# Redesigning a minibinder against thioredoxin

The target is thioredoxin: MRIEVLGTGCAKCNKMEENVRKAVEELDIQAEIEKVSDIGKIIEYGVMTTPALVIDGEVKASGRIVDVDTIKKWLKGET

The starting minibinder: SLRRKIRRLRRELREAYKEVREQFSKKAAKKVKKVVDEALEDVEKVDSEEALEEIRREAAREILKIDEAD

The predicted pose of the binder on its target:
Amino acid sequence: MRIEVLGTGCAKCNKMEENVRKAVEELDIQAEIEKVSDIGKIIEYGVMTTPALVIDGEVKASGRIVDVDTIKKWLKGET
Amino acid sequence: SLRRKIRRLRRELREAYKEVREQFSKKAAKKVKKVVDEALEDVEKVDSEEALEEIRREAAREILKIDEAD
Repeated sequence: MRIEVLGTGCAKCNKMEENVRKAVEELDIQAEIEKVSDIGKIIEYGVMTTPALVIDGEVKASGRIVDVDTIKKWLKGET
Repeated sequence: SLRRKIRRLRRELREAYKEVREQFSKKAAKKVKKVVDEALEDVEKVDSEEALEEIRREAAREILKIDEAD
């Protein structure tokens, strides 16, 4: 499972990454977590705002911080 | 088609501004509104997919720079 946090290094982006790591820890799953901070790469995902969350190549959220419980739901399966 | 892609970009620009309004400072939201309004105006004159994509990339870059600074 590959999780990408798209962000330019702001406090909001750091909070999103913290929430992702907490969700992975609480589910006790194996996941590759990558922070993507290059604006060019962020644009390639089709995102105009950060923080953004990409799970297995699918953009799940952009322009907002997502709580741990919502991330856990997405990691368990799409809704 | 080019018309469909134009409609999609217009929607994406409006969505981005809405997200910034809801979650960023008023100062940042005002800057993003200017970027979005200018991009929407530029889209009215676009005649190719390549030009449309350049408008999208430029707007995204400016919005992301505002986000980074906020």

All structures and outcomes here are computed, not measured, so every change in binding is a prediction.

1. The first mutant takes binder glutamate 19 to asparagine in helix 1 and isoleucine 63 to valine in helix 3. In silico it performs on a par with its parent, the best design so far, so the parent stays. Asn19 trades a hydrogen bond with target Thr49 for one with the target's Gly63 backbone, while the smaller Val63 only grazes target Met48.

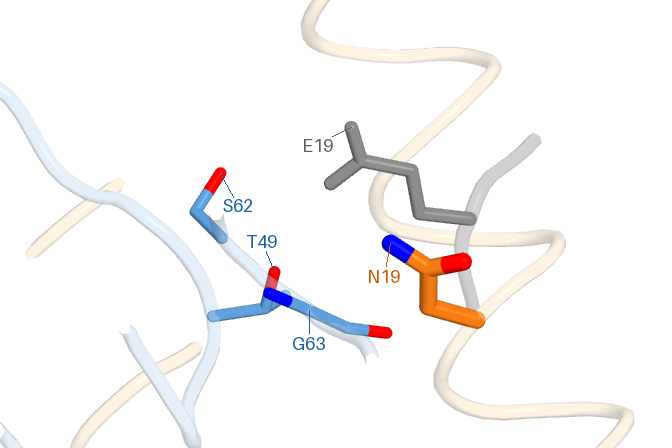
Glutamate 19 to asparagine near Thr49, Ser62 and Gly63, with the old side chain gray, the new one orange and target residues blue. Here and below, any dashes link polar atoms that lie close in one sampled model; only those that persist from model to model count as bonds in the text.

2. Replacing loop phenylalanine 24 with tyrosine and helix 3 arginine 57 with lysine makes no real difference in silico, and neither is kept. Tyr24 still rests against target Lys12, and its hydroxyl allows a hydrogen bond to the target's Thr50 backbone. Lys57 makes fuller contact with target Ile43, but binder Ala16 loses touch with Met48, perhaps offsetting the gains.

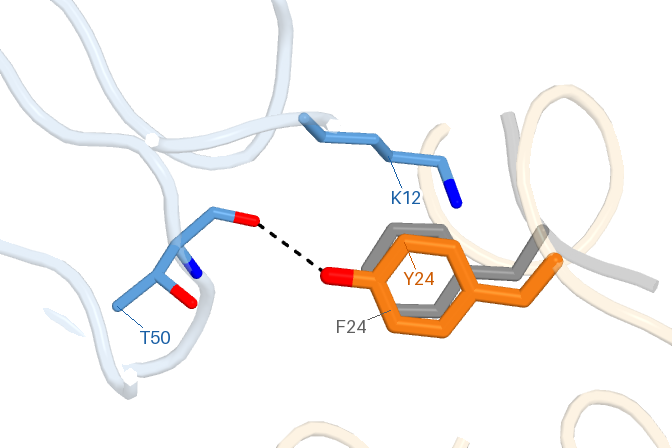
Phenylalanine 24 to tyrosine, beside target Lys12 and Thr50.

3. With alanine 16 changed to arginine and phenylalanine 24 to threonine, the mutant underperforms in silico and is dropped. The model cannot place it reliably. In the parent, helix 1's Ala16 sits against target Met48, a greasy neighbor for a long, charged arginine. Threonine may also be too short to reach Lys12 as the ring does.

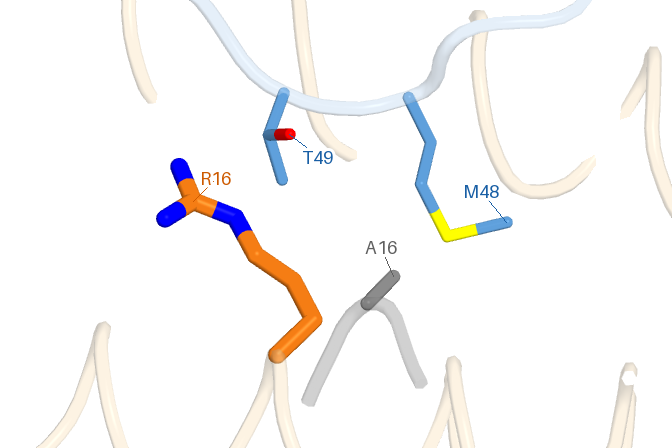
Alanine 16 to arginine, with target Met48 and Thr49.

4. Next come two helix 3 replacements, alanine 60 to leucine and glutamate 68 to methionine. The mutant underperforms in silico, so the parent stands. Ala60 normally nestles against target Ile43 and Met48, and Glu68 touches target Thr8. Leucine may overfill the alanine's space, but with no dependable binding arrangement, that is a guess.

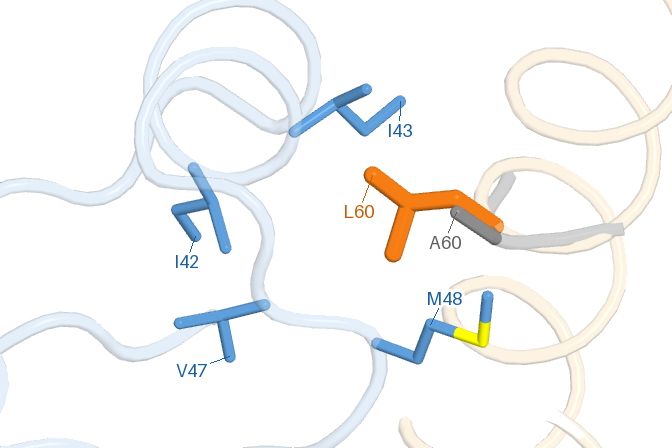
Alanine 60 to leucine, overlaid on the parent's pose near target Ile43 and Met48.

5. Leucine 13 to tryptophan in helix 1, paired with arginine 56 to methionine in helix 3, underperforms in silico and is set aside. The parent's Leu13 leans on target Met48, while Arg56 just brushes it and target Gly46. The mutant's position on the target is uncertain; one possibility is that tryptophan's double ring crowds Met48.

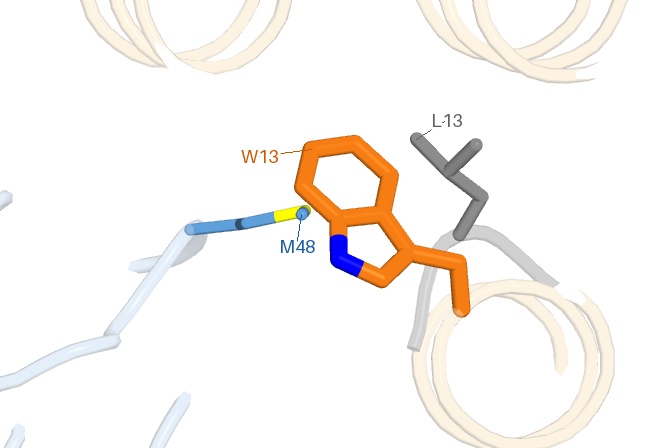
Leucine 13 to tryptophan, superimposed on the parent's pose beside target Met48.

6. This mutant changes glutamine 23 to methionine in helix 1 and aspartate 67 to glutamine in helix 3. It outperforms the parent by a wide margin in silico and takes its place. Gln23 offered a hydrogen bond to the target's Gly63 backbone and contact with its Arg64. Met23 instead spreads across target Lys12, Pro51, Arg64 and Ile65, with its own backbone hydrogen bonding to Lys12. A flexible, nonpolar chain suits that mix of hydrophobic residues and long carbon stems. Gln67 preserves the aspartate's hydrogen bonds to target Thr50 and also reaches Thr49. Either replacement, or both, could account for the gain.

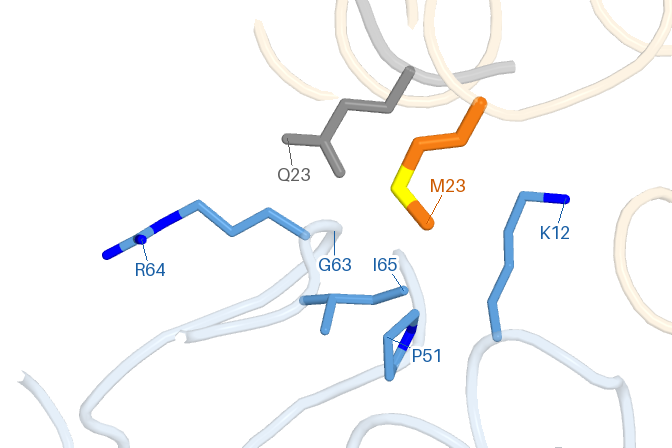
Glutamine 23 to methionine, among target Lys12, Pro51, Arg64 and Ile65.

7. Methionine 23 and glutamine 67 now both become histidine. The mutant badly underperforms in silico and is discarded. No convincing complex emerges. A stiff, polar ring probably cannot mold itself to target Pro51 and Ile65 as methionine does, and it may miss glutamine's hydrogen bonds to Thr50.

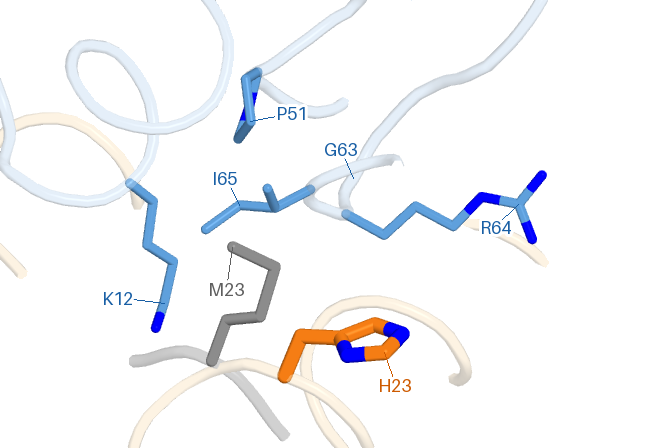
Methionine 23 to histidine, near target Lys12, Pro51, Arg64 and Ile65.

8. Taking alanine 16 to leucine and leucine 64 to proline gives a mutant that heavily underperforms in silico, leaving the parent in place. Its docking is unresolved. Binder Leu64 is a hub in helix 3, touching target Ile39, Ile42 and Met48 among others, and proline both shortens the side chain and tends to break helices. Leu16 may add crowding beside Met48.

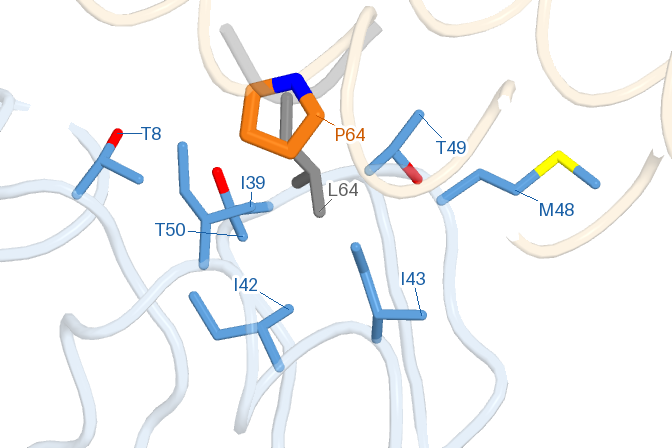
Leucine 64 to proline, laid onto the parent's pose near target Ile39, Ile42, Ile43 and Met48.

9. Phenylalanine 24 goes to asparagine and glutamine 67 to arginine. In silico the pair underperforms severely, and neither carries forward. The model again settles on no trustworthy arrangement. Phe24 only skims target Lys12 and Thr50 in this parent, so suspicion leans toward position 67, where a longer, charged arginine may not reproduce the amide's bonds to Thr50.

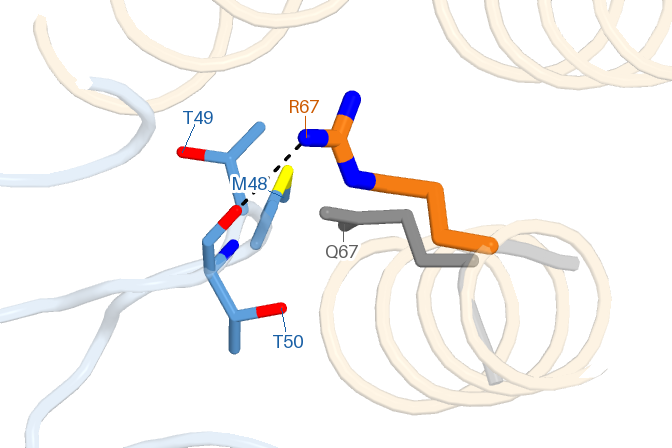
Glutamine 67 to arginine, alongside target Met48, Thr49 and Thr50.

10. In helix 3, arginine 61 becomes methionine and glutamine 67 becomes serine. This mutant underperforms by a long way in silico and is not kept. Met61 meets target Ile43 just as arginine does. Ser67, however, gives up the hydrogen bonds to Thr50 and the contact with Thr49, suggesting that being polar is not enough without sufficient reach.

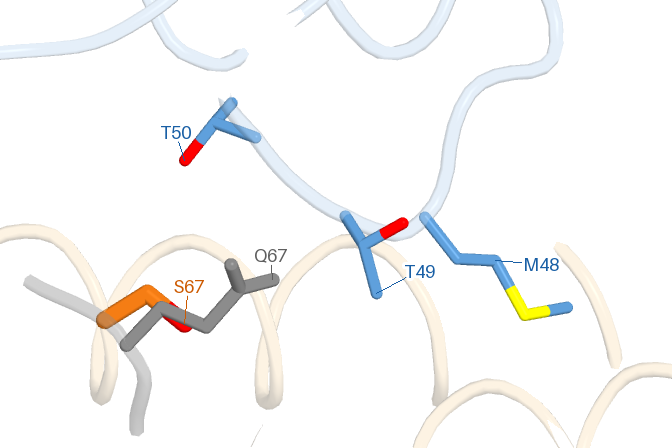
Glutamine 67 to serine, facing target Thr49 and Thr50.

11. Glutamine 67 to serine returns, this time with glutamate 68 to leucine. The mutant underperforms in silico, and the parent remains. Ser67 once more scarcely reaches Thr50. Leu68 swaps target Thr8 for Gly7 and Ile39, and binder Lys65 also settles against Ile39. That extra packing may soften the loss, but it does not appear to replace the hydrogen bonds.

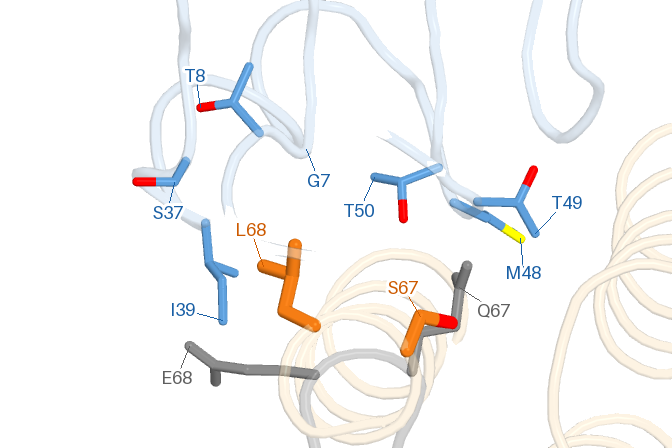
Glutamate 68 to leucine and glutamine 67 to serine, with target Gly7, Thr8, Ile39 and Thr50.

12. Glutamate 38 to arginine in helix 2, together with arginine 56 to tyrosine in helix 3, outperforms in silico and becomes the parent. Position 38 has no lasting contact with the target in either form. Arg56 lies against Met48, whereas Tyr56 covers target Ile43, Gly46 and Met48 and hydrogen bonds to the backbones of Ile43 and Val47. Binder Ala60 picks up contact with Ile43 too. A ring with a polar tip suits this hydrophobic patch edged by backbone, making tyrosine the likelier contributor, though it is not tested alone.

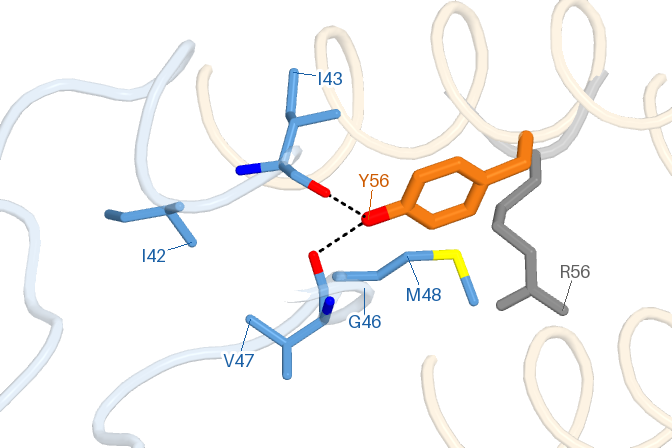
Arginine 56 to tyrosine, by target Ile43, Gly46, Val47 and Met48.

13. Two helix 1 replacements follow, leucine 9 to phenylalanine and leucine 13 to valine. Together they underperform in silico and are dropped. Phe9 engages target Met48 more fully than leucine, and Val13 still touches it. Yet binder Tyr56 loses its hold on Ile43, and Ala60 parts from Met48. Reshaping one side of Met48 seems to disturb the fit on the other.

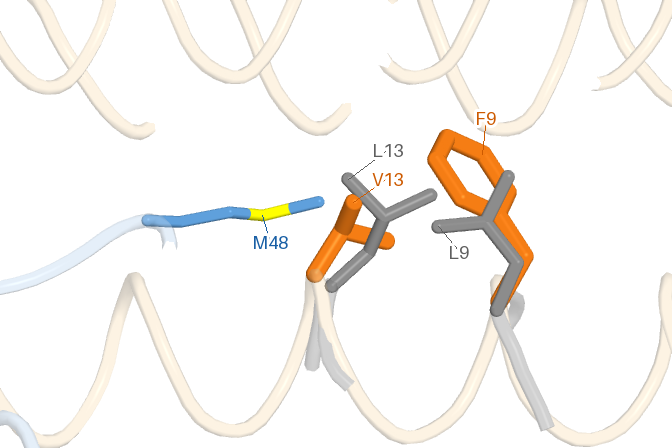
Leucine 13 to valine and leucine 9 to phenylalanine, around target Met48.

14. Phenylalanine 24 to tyrosine is now combined with lysine 65 to leucine in helix 3. The mutant outperforms in silico, and both replacements carry forward. Where Phe24 merely brushes target Thr50, Tyr24 hydrogen bonds to its side chain and backbone and lies against Lys12. Leu65 turns a glancing contact with target Ile39 into hydrophobic packing. Tyr24 brought no net gain in mutant 2, so the benefit may depend on Leu65 or on the changed parent.

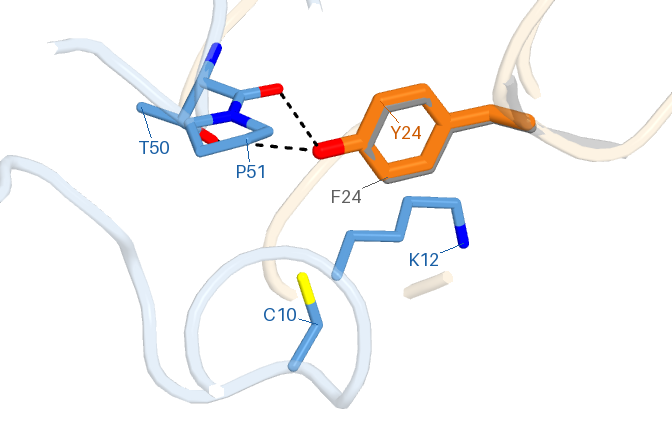
Phenylalanine 24 to tyrosine, amid target Cys10, Lys12, Thr50 and Pro51.

15. Changing alanine 16 to leucine and leucine 65 to arginine yields a mutant that greatly underperforms in silico and is rejected. Leu16 keeps target Met48 and adds Thr49, and Arg65 still meets Ile39, so the contacts alone do not explain the drop. Every mutant enlarging position 16 has fared worse, hinting at tight space, though a charge beside Ile39 could also hurt.

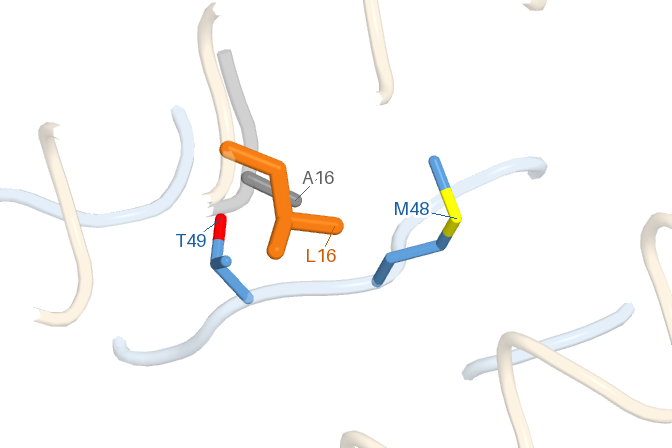
Alanine 16 to leucine, next to target Met48 and Thr49.

16. Glutamate 19 becomes asparagine, and leucine 64 becomes tryptophan. In silico this mutant strongly underperforms, so the parent is retained. Asn19 keeps the hydrogen bond to target Thr49 and adds one to the Ser62 backbone. Trp64 holds on to target Ile39 and Ile42 but exchanges Met48 for Thr8. Binder Arg61 shifts from Ile43 to Ile39, Ala60 leaves Met48, and Arg57 loses a salt bridge to target Glu44. Since mutant 1 tolerates Asn19, the bulky ring displacing helix 3 is the more plausible cause.

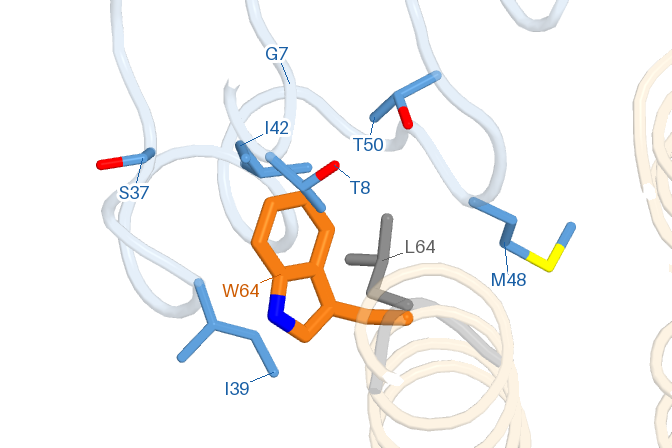
Leucine 64 to tryptophan, near target Thr8, Ile39, Ile42 and Met48.

The best design is mutant 14, which far outperforms the start in silico and has a confidently predicted interface. It carries Met23, Tyr24, Arg38, Tyr56, Leu65 and Gln67.

Its sequence: SLRRKIRRLRRELREAYKEVREMYSKKAAKKVKKVVDRALEDVEKVDSEEALEEIYREAAREILLIQEAD

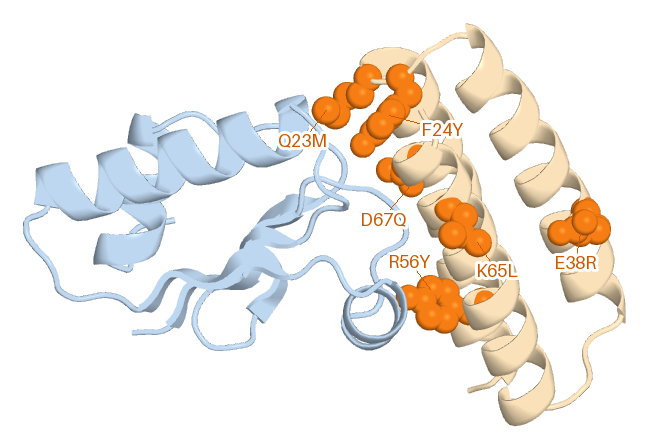
The final complex, with the target pale blue, the binder pale orange and side chains that differ from the start as orange spheres.

The predictions favor a close hydrophobic fit around thioredoxin's Met48 and its Ile39, Ile42 and Ile43. On the binder, that means medium-sized nonpolar side chains at Leu13, Ile63, Leu64 and Leu65, small alanines at 16 and 60, and a tyrosine at 56 that both packs and bonds to the target backbone. They also favor flexible Met23 against target Lys12, Pro51, Arg64 and Ile65, and polar groups that reach the target's Met48 to Thr50 loop, supplied by Glu19, Tyr24 and Gln67.

Because the replacements come in pairs, the cautions are inferences. The predictions argue against extra bulk at binder positions 13, 16 and 60, proline or tryptophan at 64, histidine at 23, and serine, histidine or arginine at 67.